Side-chain requirements for a minibinder against an HMG box protein

The site on this HMG box domain-containing protein from Boreoeutheria posed a mixed chemical problem. Its helices displayed aromatic and aliphatic side chains, while lysines and arginines lined both the helices and the adjoining loops. A binder had to cover the nonpolar surfaces while accommodating the positive charge around them.

Target sequence: MDKGDPKKPRGKMSSYAFFVQTCREEHKKKHPDASVNFSEFSKKCSERWKTMSAKEKGKFEDMAKADKAHYEREMKTWRQKKKFKDPNAPKRPPLAFFLFCSEYCPKIKGEHPGLSIGDVAKKLGEMWNNTAADDKQPYEKKAAKLKEKYERDIAAY

Starting binder, a three-helix design of 66 residues: PSELMAQIFVAVMTFADEHGLSDDEVADHVDVHVRLAADLEGDEEVLQDADEFKEDTVRMLRYLRQ

All structures and effects reported here were computed rather than measured. Each variant was made from, and compared with, the best design up to that point, termed the baseline. Substitutions always refer to the binder.

(1) A11L+E18K altered helix 1, where Ala11 lay against the target's Phe38 and Glu18 formed a salt bridge with its Lys50. Judged against the baseline, the pair conferred no appreciable change in predicted binding. Leu11 kept the Phe38 contact and also reached the target's Ser42, whereas Lys18 found no steady partner. Either both changes mattered little or the added packing offset the lost bridge.

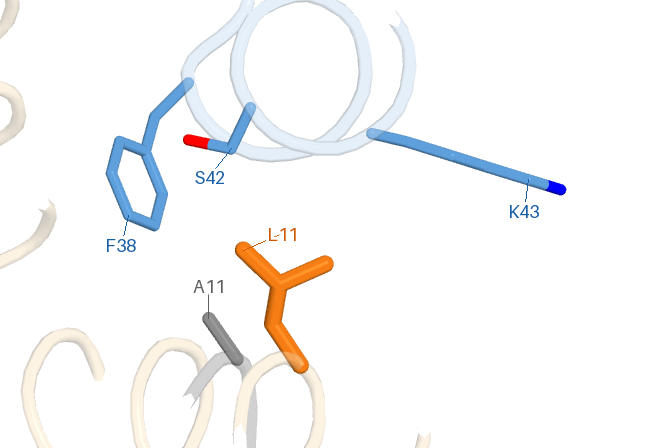
A11L beside the target's Phe38, Ser42 and Lys43, with the old side chain gray, the new one orange and target residues blue. Here and below, any dashes link polar atoms that lie close in one sampled model; the text counts only contacts that most of the models share.

(2) D31S+D39S removed two carboxylates from helix 2. Asp31 only grazed the target's Gly11, while Asp39 formed salt bridges with its Arg24 and Lys28. The variant behaved in the model as a compromised binder. Ser31 made no steady contact, and Ser39 hydrogen-bonded to Arg24. A neutral hydroxyl was probably a poor replacement for a charge between basic residues, although the change at position 31 may have contributed.

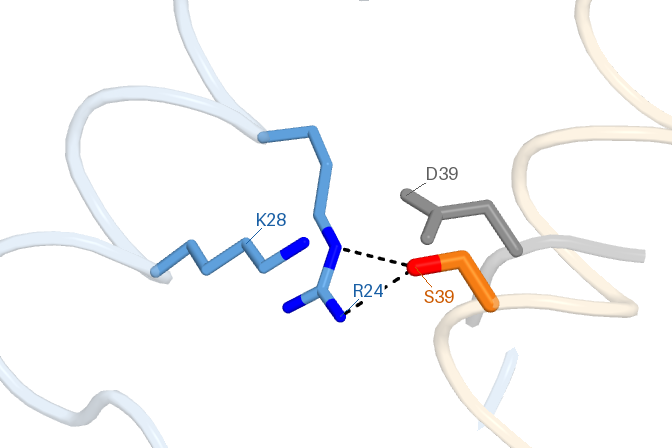
D39S with the target's Arg24 and Lys28.

(3) E55D shortened a helix 3 side chain that only brushed the target's Arg92. Applied to this binder, it yielded predicted binding equivalent to the baseline. Asp55 formed a salt bridge with Arg92, while the binder's Glu52 lost its own. The arginine appeared simply to have exchanged partners.

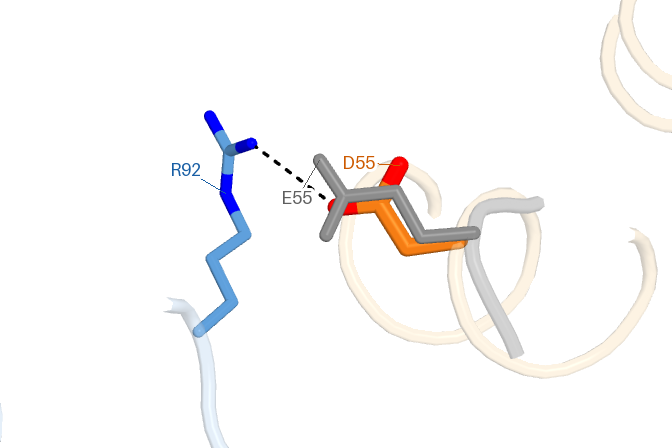
E55D with the target's Arg92.

(4) V32A+E41Y changed two helix 2 residues: Val32 touched the target's Ala17, and Glu41 packed against its Phe38 and hydrogen-bonded to that residue's backbone. As far as predicted binding went, the pair was neutral. Ala32 contacted the target's Tyr16, Ala17 and Val20, and Tyr41 reproduced both interactions of the glutamate. Gains and losses elsewhere, including the binder's Leu4 and Ala11 leaving Phe38, suggested a readjustment without net benefit.

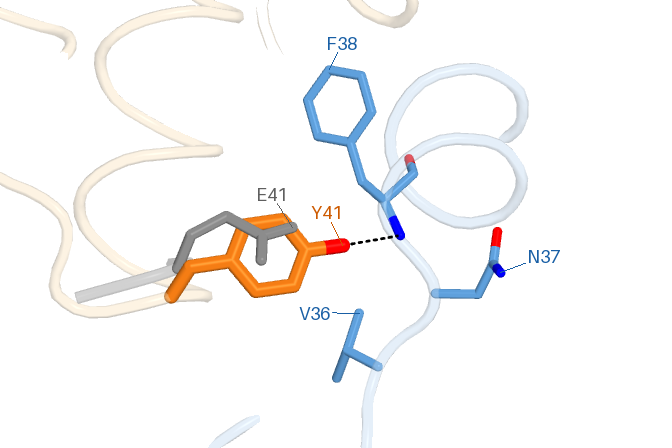
E41Y with the target's Val36, Asn37 and Phe38.

(5) E52N removed the charge from a helix 3 residue that lay against the target's Arg92 and Leu95 and formed a salt bridge with the arginine. The substitution left predicted binding essentially unchanged. Asn52 kept both packing contacts and hydrogen-bonded to Arg92, although the binder's Asp56 lost touch with the target's Pro94. A neutral polar group seemed sufficient here.

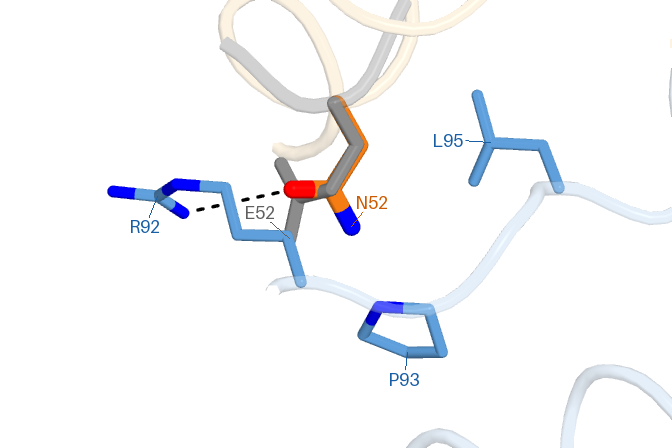
E52N with the target's Arg92, Pro93 and Leu95.

(6) E3Y placed an aromatic ring near the start of helix 1, where Glu3 touched the target's Asn129 and paired with its Lys136. The variant behaved in the model as the baseline's equal. Tyr3 only skimmed the target's Trp128 and Asn129, while the binder's Ser2 gained a hydrogen bond from its backbone to Trp128. The salt bridge appeared dispensable, or was compensated.

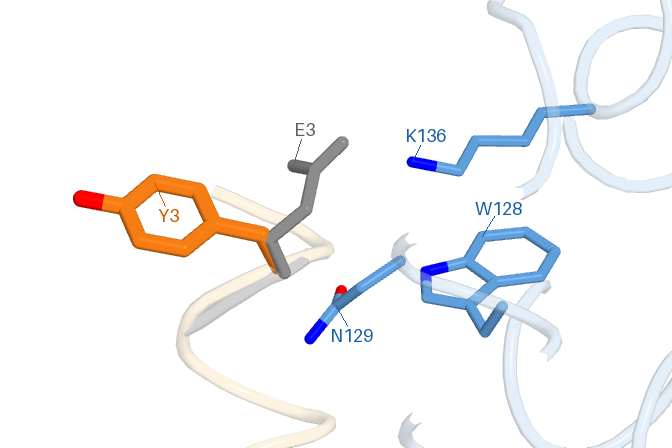
E3Y with the target's Trp128, Asn129 and Lys136.

(7) E3D+D17N shortened the same glutamate and neutralized Asp17 in helix 1, which rested on the target's Ile117 and Gly118 and hydrogen-bonded to the glycine backbone. Together they yielded a binder predicted to match the baseline. Asp3 retained the bridge to the target's Lys136, and Asn17 kept only the Ile117 contact. The backbone hydrogen bond therefore seemed to contribute little.

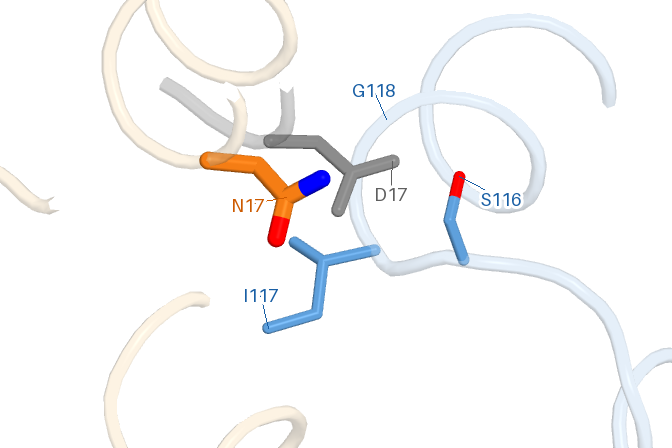
D17N with the target's Ser116, Ile117 and Gly118.

(8) E3S put a small hydroxyl side chain in place of the glutamate that contacted the target's Asn129 and Lys136. For predicted binding, it was neutral. Ser3 scarcely reached the target's Trp128 and Asn129, and no compensating bond appeared elsewhere, strengthening the inference that position 3 was peripheral.

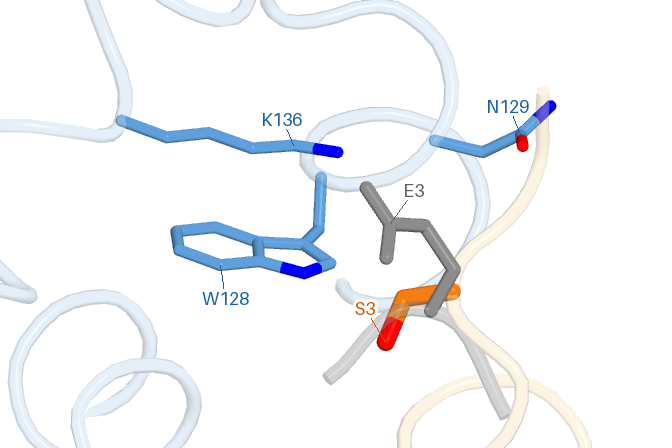
E3S with the target's Trp128, Asn129 and Lys136.

(9) F9H+M60F changed two nonpolar residues. Phe9 in helix 1 packed against the target's Phe97, Phe98 and Ala121, and Met60 in helix 3 against its Cys101. Relative to the baseline, the pair conferred greatly diminished predicted binding. The binder could not be placed with confidence, so no new contacts could be assigned. A polar imidazole may have suited the aromatic patch poorly, or a rigid ring may not have fitted where flexible methionine had; the variant did not separate these possibilities.

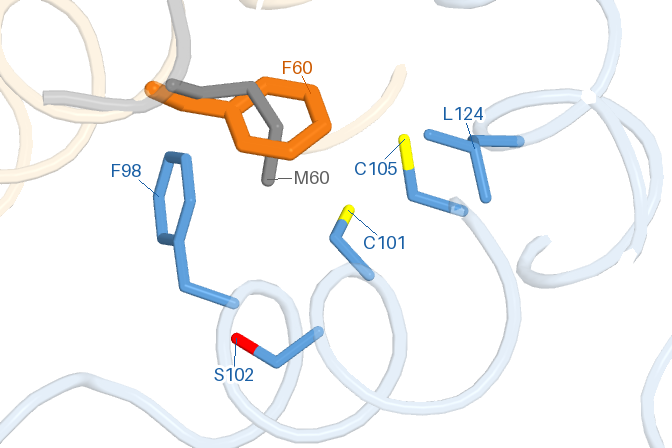
M60F with the target's Phe98, Cys101, Ser102, Cys105 and Leu124.

(10) E3K+D56L reversed the charge facing the target's Asn129 and Lys136 and replaced Asp56 in helix 3, which touched the target's Pro94 and Phe98 and hydrogen-bonded to its Leu95 backbone. The variant was predicted to bind about as well as the baseline. Lys3 kept only the Asn129 contact, while Leu56 packed against Pro94, Leu95 and Phe98. Nonpolar contact plausibly made up for the lost hydrogen bond.

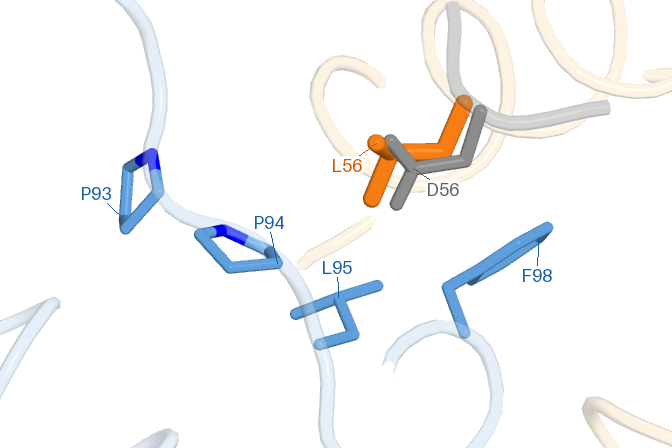
D56L with the target's Pro93, Pro94, Leu95 and Phe98.

(11) E41G+F53M removed the side chain that packed and hydrogen-bonded at the target's Phe38 and replaced a helix 3 ring lying against its Phe98. The pair yielded a binder equivalent to the baseline in the model. Gly41 had no steady contact, whereas Met53 touched the target's Leu95 and Phe98, and the binder's Met60 also reached Phe98. Methionine apparently covered this surface adequately, and Glu41 seemed inessential.

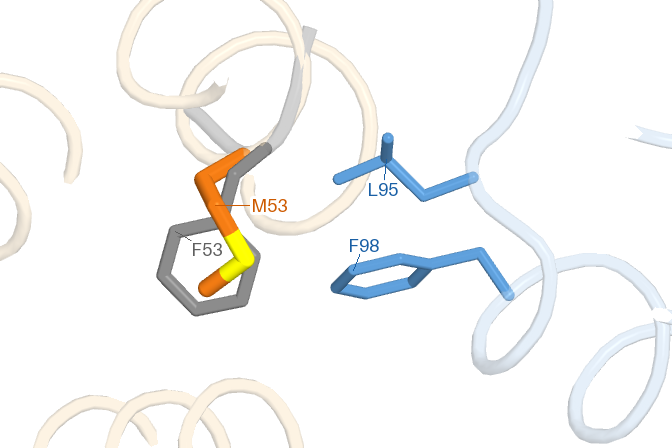
F53M with the target's Leu95 and Phe98.

(12) H29L+K54R altered His29 in helix 2, which hydrogen-bonded to the target's Ser14 and packed against its Tyr16, and Lys54 in helix 3, which grazed its Lys8. For predicted binding the pair was beneficial, and the variant became the baseline. Leu29 kept the Tyr16 contact without the hydrogen bond, Arg54 had no steady partner, and the backbone of the binder's Ser2 gained a hydrogen bond to the target's Trp128. Leucine may have been cheaper than histidine to bury against the ring, but the contacts did not clearly explain the gain, and neither substitution was tested alone.

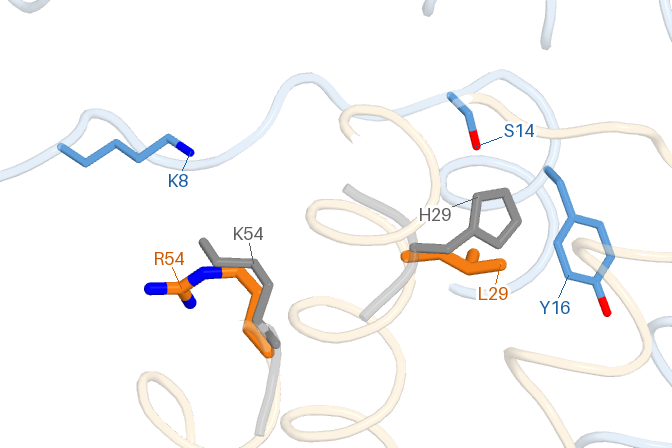
H29L+K54R with the target's Lys8, Ser14 and Tyr16.

(13) L4R+R65L exchanged residue types between Leu4 in helix 1, against the target's Phe38, and Arg65 in helix 3, against its Ile117. Judged against the new baseline, the pair conferred diminished predicted binding. Both replacements kept those partners, and some contacts appeared elsewhere, but the binder's Ala11 left Phe38 and its Ser2 backbone lost the bond to the target's Trp128. A positive charge beside Phe38 may have unsettled helix 1, although R65L could not be excluded as the cause.

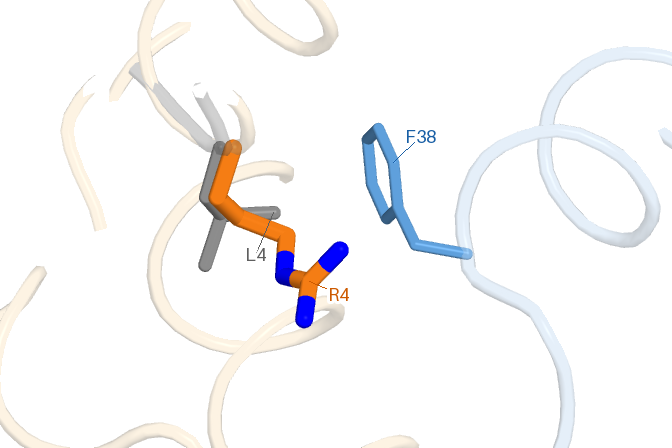
L4R with the target's Phe38.

(14) D17E lengthened the acid that rested on the target's Ile117 and Gly118 and bonded to the glycine backbone. The variant behaved in the model much like the baseline. Glu17 touched the target's Ser116 and Ile117 and hydrogen-bonded to the backbones of Ile117 and Gly118. As with asparagine earlier, the precise bonding at this helix end seemed to matter little.

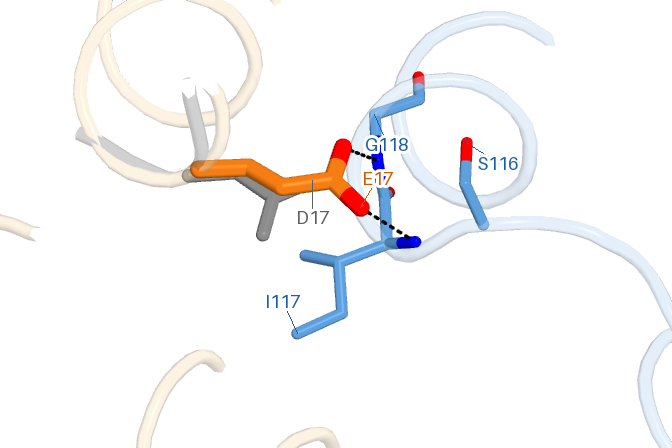
D17E with the target's Ser116, Ile117 and Gly118.

(15) D28S changed a helix 2 residue that lay against the target's Gly11 and Lys12 and hydrogen-bonded to the lysine backbone. Applied to the baseline, it yielded a binder predicted to be tighter and was carried forward. Ser28 kept these interactions and added the target's Met13. The binder's Asp24 gained a backbone-to-backbone hydrogen bond with Lys12, and both packed against and hydrogen-bonded to the target's Tyr71, while minor rearrangements removed contacts with the target's Ala17 and Cys105. The smaller, uncharged side chain probably let helix 2 settle closer to this loop.

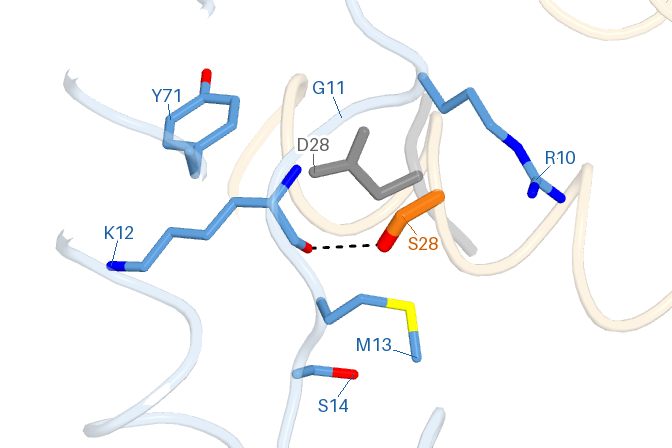
D28S with the target's Arg10, Gly11, Lys12, Met13, Ser14 and Tyr71.

(16) M13Q+L40Y introduced polar groups at Met13 in helix 1, which touched the target's Ala121, and Leu40 in helix 2, which packed against its Arg24, Phe38 and Phe41. For predicted binding, the pair was strongly detrimental. Gln13 still touched Ala121. Tyr40 hydrogen-bonded to the target's His27 and Arg24 backbone and packed against His27, Val36 and Phe41, but no longer met Phe38. The binder's Ala11 also left Phe38, and its Asp31 lost a salt bridge to the target's Arg10. The new hydrogen bonds apparently could not offset disturbed nonpolar packing, though either substitution might have been responsible.

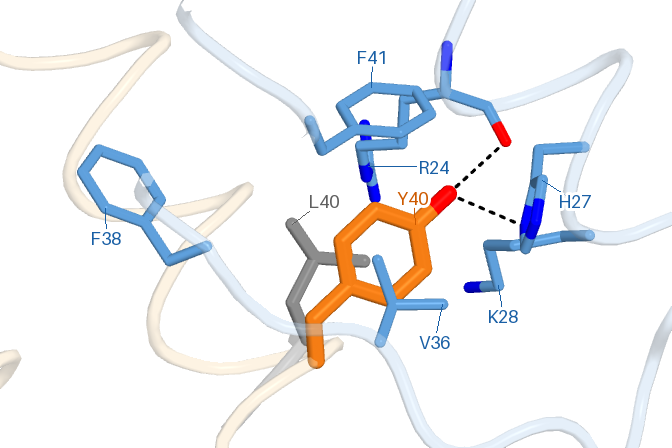
L40Y with the target's Arg24, His27, Lys28, Val36, Phe38 and Phe41.

(17) F15H replaced a helix 1 ring that lay against the target's Tyr16 and Trp49. Compared with the baseline, it conferred no appreciable change in predicted binding. His15 retained Tyr16 but not Trp49, and the binder's Asp31 no longer packed against the target's Arg10. A smaller, more polar ring seemed adequate here.

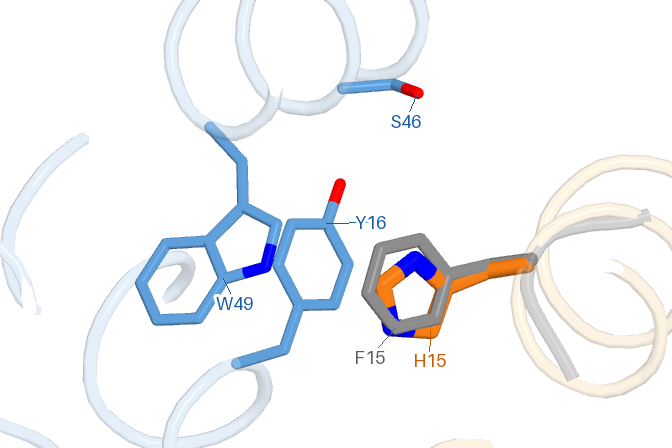
F15H with the target's Tyr16, Ser46 and Trp49.

The best design overall carried D28S+H29L+K54R. It had a confidently modelled interface and was predicted to bind far better than the starting design.

Final sequence: PSELMAQIFVAVMTFADEHGLSDDEVASLVDVHVRLAADLEGDEEVLQDADEFREDTVRMLRYLRQ

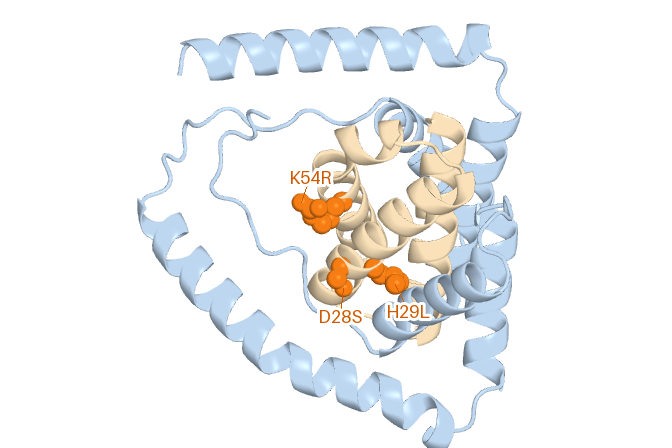
The whole final complex, with the target pale blue, the binder pale orange and side chains differing from the start shown as orange spheres.

Overall, the predictions favored nonpolar cover of two target surfaces. The binder's Leu4, Ile8, Ala11, Leu36 and Leu40 gathered around the target's Phe38 and Phe41, while its Phe9, Met13, Phe53, Met60 and Leu64 covered the region of the target's Phe97, Phe98, Cys101, Ile117 and Ala121. Along helix 2, they favored a small, neutral hydrogen-bonding residue at position 28 and, less certainly, an aliphatic one at 29 and an acid at 39 facing the target's Arg24. Binder positions 3, 15, 17, 41, 52, 55 and 56 tolerated the alternatives tried, and methionine served at 53. The predictions argued against added polarity or charge at positions 4, 9, 13 and 40, a ring at 60, leucine at 65, and removal of the acids at 31 and 39, although each of these cautions rested on a paired substitution.